# Binder design against bacterial phosphopantetheine adenylyltransferase

Target, bacterial phosphopantetheine adenylyltransferase: MKIIYPGSFDPMTLGHLDILTRASNLFDEVLVVVAQNAEKQYLFTPDERVALIKQSCSTLNNISVHQTDGLIVDFAKQHGTKLILRSARNSHDMEFESQLAFMNRTLSPAIETLLMPCSPEFNNISSSLIKEIVQSGGDASRFLPTPVMQALAQKLRG

Starting minibinder: NRYGRYGVEIYRARDASGDYVYFIFFYDDDDDDYYDAFHVILPGSASEEEAEERVEAAIEDRLRR

A model of the two together, with the target as the first chain:
């Protein structure tokens, strides 16, 4: 059974890695998909994000990393998959994820979304907090895989 | 599109009953987290002008909350 795990991953955090690791133990294959949203500014290019995910997940043997600038439901059709994995930290995330799942199912009725709760130790990770810590010279290693911490420090401090 | 400090994504899909569902997602440019999301359902017979007007009004109403 294949499942797609889409996200911006800008960058991948230990919260994302926790979800991916748990999914890799439940499914035969997990397709990690770096998605681009035309209305959103990204810190890392799609290629950079793919590379960082691969470096962070080298011990997982049943994942593959992809990118798309189109709809995730179209990616799912192209790869013969029907399941989308999303995660939620809190009730606010659940409300947003419900709208996204409804949209995807309306666009492609065969698609189903599974929601995995974040582990409690990762519920307070946000990309904005991480960027702030690193820009001030702080240590964000408790939130980030090591390759991601190094890349983020280089990107933000130059 | 932008509405104040928010970036807005709007998607349209046709449901099984022939109505249009407009999905609206809000995010903050200074944060890669999203802020809010909702949808509006309009009859398939609605004109393009009527749909734009209704969707715009719904976005403005949501942002006032």
């Amino acid at each position: 059974m294949k499942i797609i795990y889409p996200g911006s991953f800008d960058p991948m955090t230990l919260g994302h890695l926790d979800i991916l690791t748990r999914a890799s133990n439940l499914f035969d294959e997990v397709l990690v998909v770096v998605a681009q949203n035309a209305e959103k500014q990204y810190l890392f290019t799609p290629d950079e994000r793919v590379a960082l995910i691969k470096q962070s997940c080298s011990t997982l043997n049943n994942i593959s990393v992809h990118q798309t600038d189109g709809l995730i439901v179209d990616f799912a059709k192209q790869h013969g998959t029907k399941l989308i994995l999303r995660s939620a930290r809190n009730s606010h995330d659940m409300e947003f994820e419900s709208q996204l799942a409804f949209m995807n199912r309306t666009l492609s009725p065969a698609i189903e979304t599974l929601l995995m709760p974040c582990s409690p130790e990762f519920n307070n990770i946000s990309s904005s907090l991480i960027k702030e810590i690193v820009q001030s010279g702080g240590d964000a290693s408790r939130f980030l895989p090591t390759p991601v911490m190094q890349a983020l420090a280089q990107k933000l401090r130059g | 599109n932008r509405y104040g400090r928010y970036g807005v994504e709007i998607y349209r899909a046709r449901d099984a009953s022939g109505d249009y569902v407009y999905f609206i997602f809000f995010y903050d440019d200074d944060d890669d987290d999203y802020y809010d999301a909702f949808h509006v359902i309009l009859p398939g017979s609605a004109s393009e002008e009527e749909a734009e007007e209704r969707v715009e009004a719904a976005i403005e109403d949501r942002l006032r909350r």

Every structure and binding outcome described here was computed, not measured.

1. The first design put leucine in place of the binder's Phe23, which lay on the second strand against the target's helical Phe102, Met103 and Thr106. It ranked far lower than the starting design, which was retained. No reliable binding pose emerged, suggesting that this patch needs the broad aromatic ring.

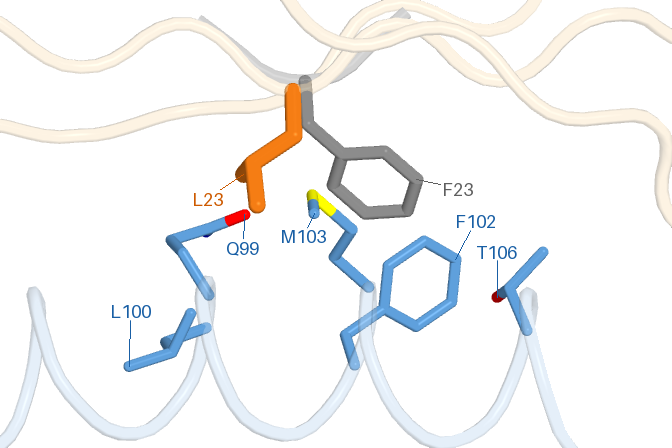
Leucine in place of Phe23 near the target's Phe102, Met103 and Thr106, with the old side chain gray, the new one orange and target residues blue. These views use one predicted model apiece and draw its polar contacts as dashes; the description keeps to bonds found in a majority of the models.

2. Glutamine went in place of Tyr11, a first-strand residue touching the target's Leu71 and Met103. Predicted affinity rose, making this the best design so far. Gln11 met the target's Met103 and Leu107, while the binder's Tyr35 gained packing with target His92 and a hydrogen bond to target Asp93. The slimmer side chain may have let the sheet settle more comfortably.

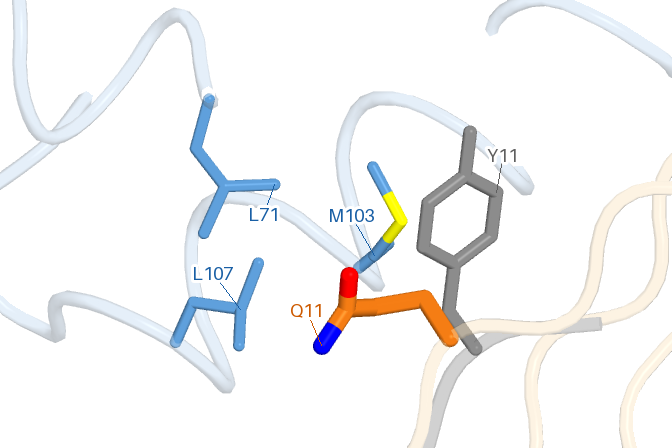
Glutamine in place of Tyr11, with the target's Leu71, Met103 and Leu107.

3. Tryptophan was tried in place of second-strand Tyr27, which rested on the target's loop residue Glu39 and hydrogen-bonded to its backbone. Predicted binding was essentially unchanged, and the change was not kept. Trp27 gave up those contacts and only grazed the target's Asn37, so the hydrogen bond seemed dispensable.

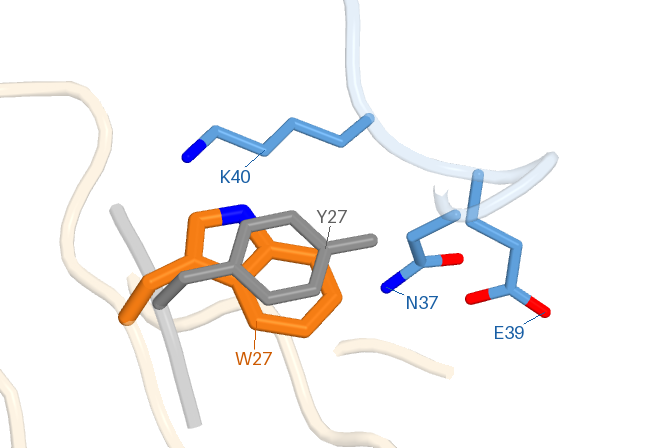
Tryptophan in place of Tyr27, with the target's Asn37, Glu39 and Lys40.

4. Tryptophan in place of Tyr27 was then paired with histidine in place of first-strand Glu9. Tyr27 contacted the target's Glu39, and Glu9 touched and hydrogen-bonded to its Asn37. The design ranked higher, and both changes were carried forward. His9 only brushed that asparagine, but Trp27 now lay against the target's Glu39 and Lys40. Since tryptophan alone had been neutral, the gain probably came from histidine or the pairing, perhaps by removing a negative charge near the target's Glu39.

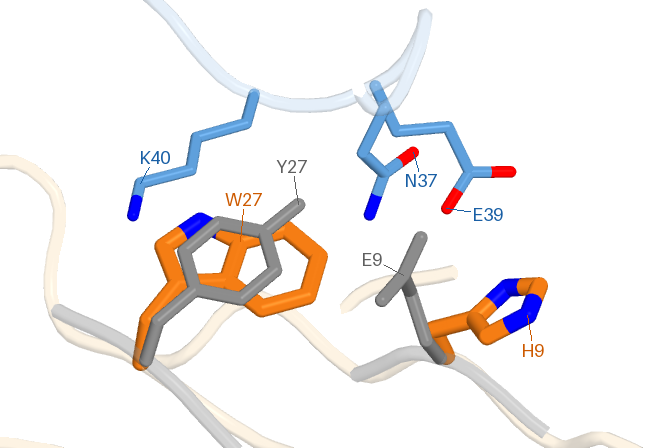
Histidine in place of Glu9 and tryptophan in place of Tyr27, with the target's Asn37, Glu39 and Lys40.

5. Leucine in place of Phe23 was tested on this new background, where the ring still covered the target's Phe102, Met103 and Thr106. The design was predicted to bind far worse and was dropped. The pose shifted, leaving Leu23 on the target's Met103 and Leu107 and pulling the binder's Ala13 off that helix. The ring apparently helped hold the sheet in position.

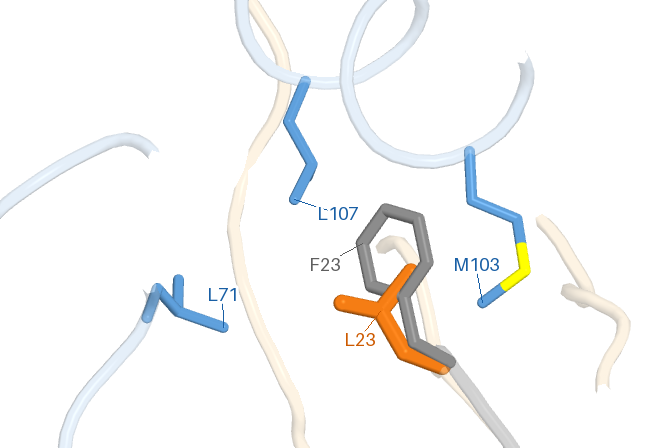
Leucine in place of Phe23, with the old binder laid onto the new pose and the target's Leu71, Met103 and Leu107 drawn.

6. Next came leucine in place of first-strand Arg12, which scarcely reached the target's Leu107. The modelled interaction got weaker, so arginine stayed. Leu12 was equally peripheral, yet hydrogen bonds from the binder's Asp33 and Tyr35 to the target's Ser126 and Arg89, respectively, disappeared. The local contacts do not explain this.

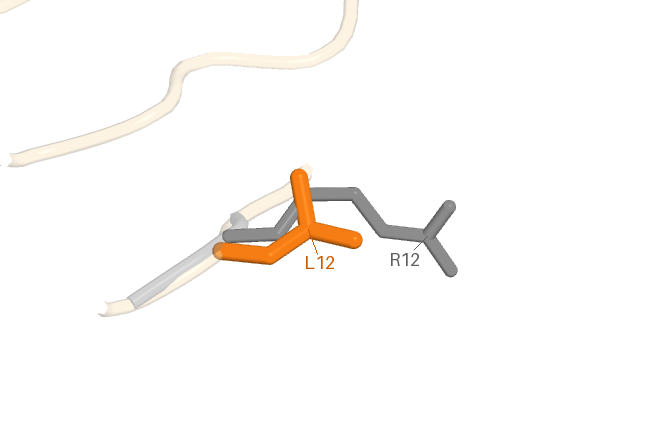
Leucine in place of Arg12, with no target residue close enough to be drawn.

7. This design had leucine in place of Val21 and tyrosine in place of Phe25, both on the second strand. Val21 skimmed the target's Phe102, while Phe25 sat against its Phe96, Leu100 and Met103. Predicted affinity fell sharply, and neither change was kept. Leu21 took up the target's Phe102, Met103 and Thr106, the binder's Phe23 moved toward target Gln99 and Leu100, and Tyr25 retained only target Phe96. Crowding by leucine or a hydroxyl in a nonpolar site could be responsible, but neither was tested alone.

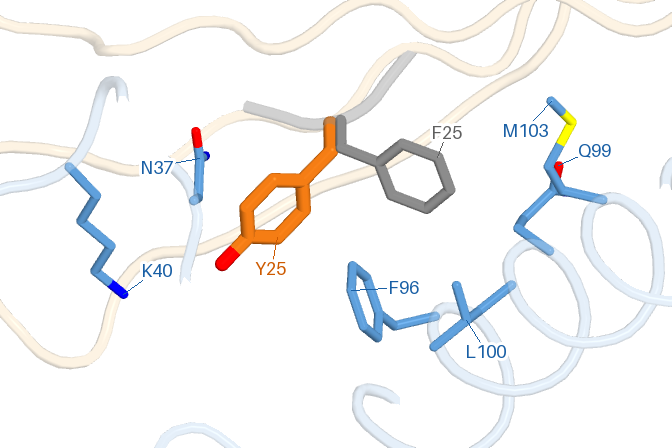
Tyrosine in place of Phe25, with target residues including Phe96, Leu100 and Met103.

8. Phenylalanine went in place of the loop residue Tyr35. The tyrosine hydrogen-bonded to the target's Arg89 and Asp93, bonded through its backbone to target His92, and lay against that histidine and target Phe96. The design ranked lower and was set aside. Phe35 kept only the backbone bond, and the binder's Asp32 and Asp33 lost hydrogen bonds to the target's Ser126 to Ser128. The hydroxyl probably anchored the whole loop.

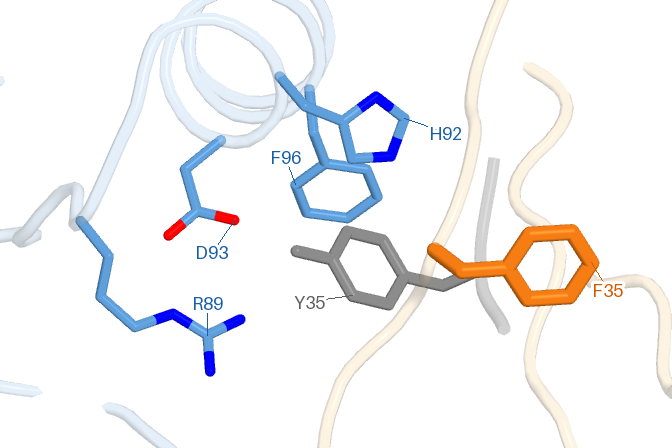
Phenylalanine in place of Tyr35, with the target's Arg89, His92, Asp93 and Phe96.

9. Tyrosine was put in place of third-strand His39, which hydrogen-bonded to the target's Gln99 and touched its Phe102. This was predicted to impair binding severely, so histidine remained. Tyr39 kept the packing but lost the hydrogen bond, and the binder's Asp32 lost its salt bridge to target Lys131. A compact ring with polar nitrogens seemed better suited to the glutamine.

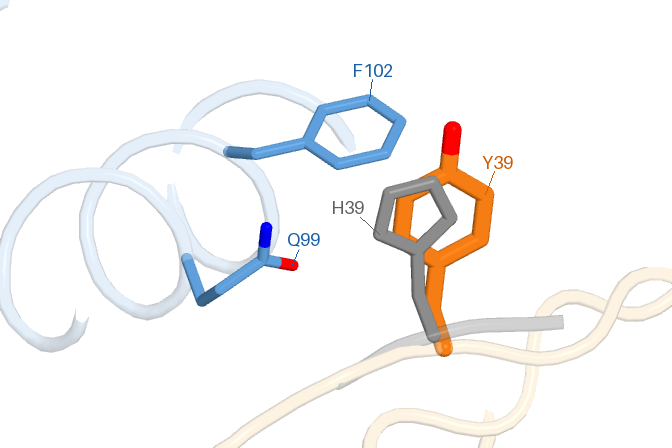
Tyrosine in place of His39, with the target's Gln99 and Phe102.

10. Valine in place of Asp29 was combined with serine in place of Ala37. The loop aspartate touched the target's Gln41, and the third-strand alanine its Phe96 and Gln99. The design was predicted to bind worse and was not pursued. Val29 found no stable partner, whereas Ser37 kept alanine's contacts. Either the lost loop contact or a polar group beside an aromatic ring might account for the decline.

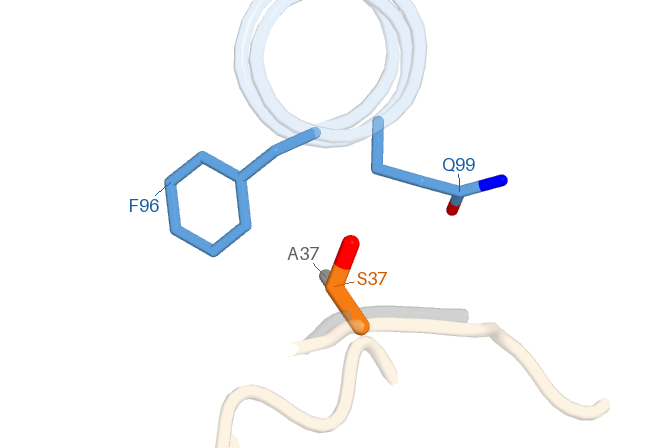
Serine in place of Ala37, with the target's Phe96 and Gln99.

11. Glutamine was tried in place of Ala37, whose methyl group nestled against the target's Phe96 and Gln99. The design ranked far lower and was discarded. It had no dependable pose, probably because a long side chain could not fit where sheet and helix approached so closely.

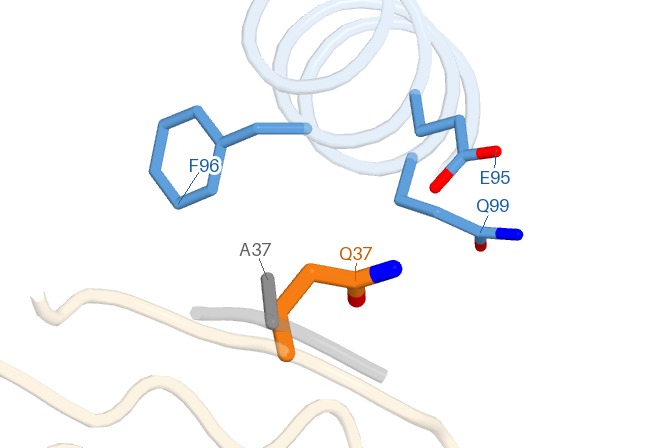
Glutamine in place of Ala37, with the target's Glu95, Phe96 and Gln99.

12. Tyrosine went in place of first-strand Ala13, which sat against the target's Thr106 and Leu107. The modelled interaction got much weaker, and alanine was retained. Tyr13 touched only the threonine, and the binder's Asp32 lost its hydrogen bond to target Ser127. The ring may have propped the sheet away from the helix.

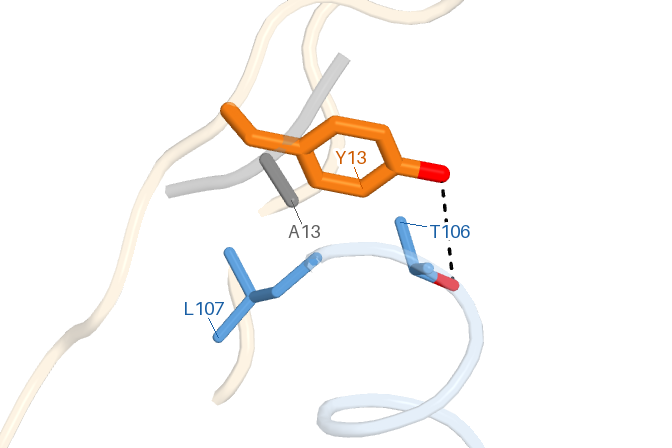
Tyrosine in place of Ala13, with the target's Thr106 and Leu107.

13. This design had asparagine in place of Asp32, a loop residue that touched and hydrogen-bonded to the target's Ser127 and formed a salt bridge with its Lys131. Predicted affinity fell, so the change was dropped. Asn32 bonded instead to the backbone of target Gln41, and the binder's Asp33 and Tyr35 also lost hydrogen bonds. The negative charge probably held the loop beside the lysine.

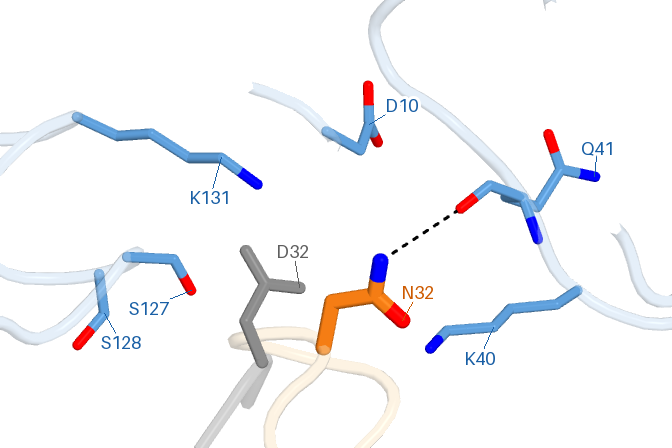
Asparagine in place of Asp32, with target residues including Gln41, Ser127 and Lys131.

14. Isoleucine went in place of third-strand Phe38, which had only glancing contact with the target's Gln99. This was predicted to improve binding and became the best design so far. Ile38 was just as marginal, but the binder's Val21 now packed against target Phe102, Trp27 reached target Asn37, and Asp29 hydrogen-bonded to the backbone of target Gln41. The effect looked indirect, perhaps because branched isoleucine favors a strand and adjusted the sheet.

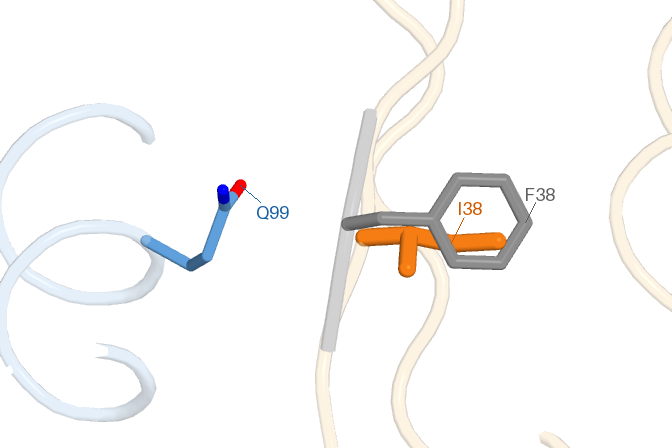
Isoleucine in place of Phe38, with the target's Gln99.

15. Phenylalanine was put in place of Ala13, still lodged against the target's Thr106 and Leu107. The design was predicted to bind far worse and was rejected. No convincing pose was found. Taken with the tyrosine result, this suggested that bulk, rather than the hydroxyl, was the difficulty.

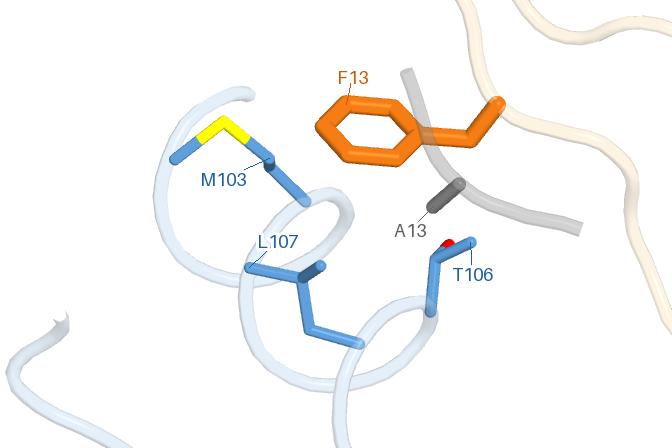
Phenylalanine in place of Ala13, with the target's Met103, Thr106 and Leu107.

16. Glutamate in place of Asp33 was paired with phenylalanine in place of His39. The loop aspartate hydrogen-bonded to the target's Ser126 and Ser128 and to the backbone of its Ser127 and Ser128, while the histidine engaged its Gln99 and Phe102. Predicted affinity fell steeply, and neither change was kept. The model gave no trustworthy pose. Glutamate may have overreached the serines, and phenylalanine cannot make histidine's hydrogen bond, but their effects could not be separated.

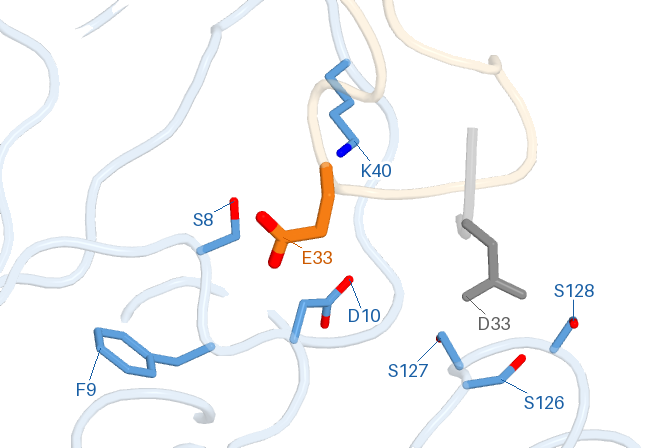
Glutamate in place of Asp33, with the variant laid onto the earlier design's pose and target residues including Ser126, Ser127 and Ser128.

The best design overall was design 14, carrying His9, Gln11, Trp27 and Ile38. It ranked far higher than the start, and its interface was predicted with confidence.

Final sequence: NRYGRYGVHIQRARDASGDYVYFIFFWDDDDDDYYDAIHVILPGSASEEEAEERVEAAIEDRLRR

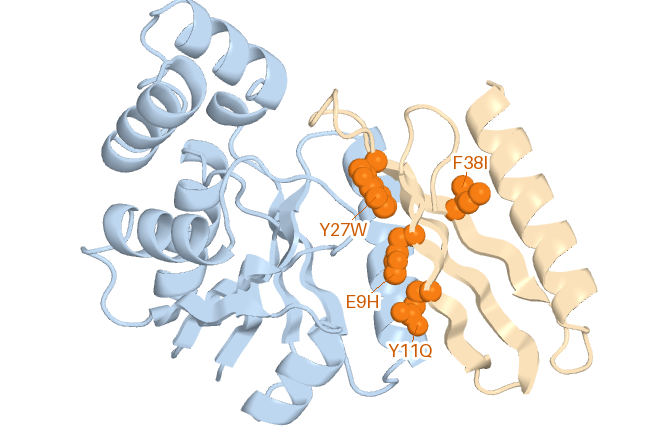
The whole final complex, with the target pale blue, the binder pale orange and side chains that differ from the start as orange spheres.

Against the target's helical face from Phe96 to Leu107, the predictions favor a closely fitted sheet. The binder's Phe23 and Phe25 supply broad nonpolar surfaces, Ala13 and Ala37 allow a close approach, and His39 hydrogen-bonds to the target's Gln99. Around this core, they favor glutamine at binder position 11, histidine at 9 together with tryptophan at 27, and isoleucine at 38.

The binder's loop is best kept polar in these models, with Asp32 facing the target's Lys131, Asp33 at its Ser126 to Ser128, and the Tyr35 hydroxyl available to its Arg89 and Asp93. The predictions argue against bulk at binder positions 13 and 37, leucine at 12 or 23, larger aromatic rings at 39, and removing the charge at 32 or the hydroxyl at 35.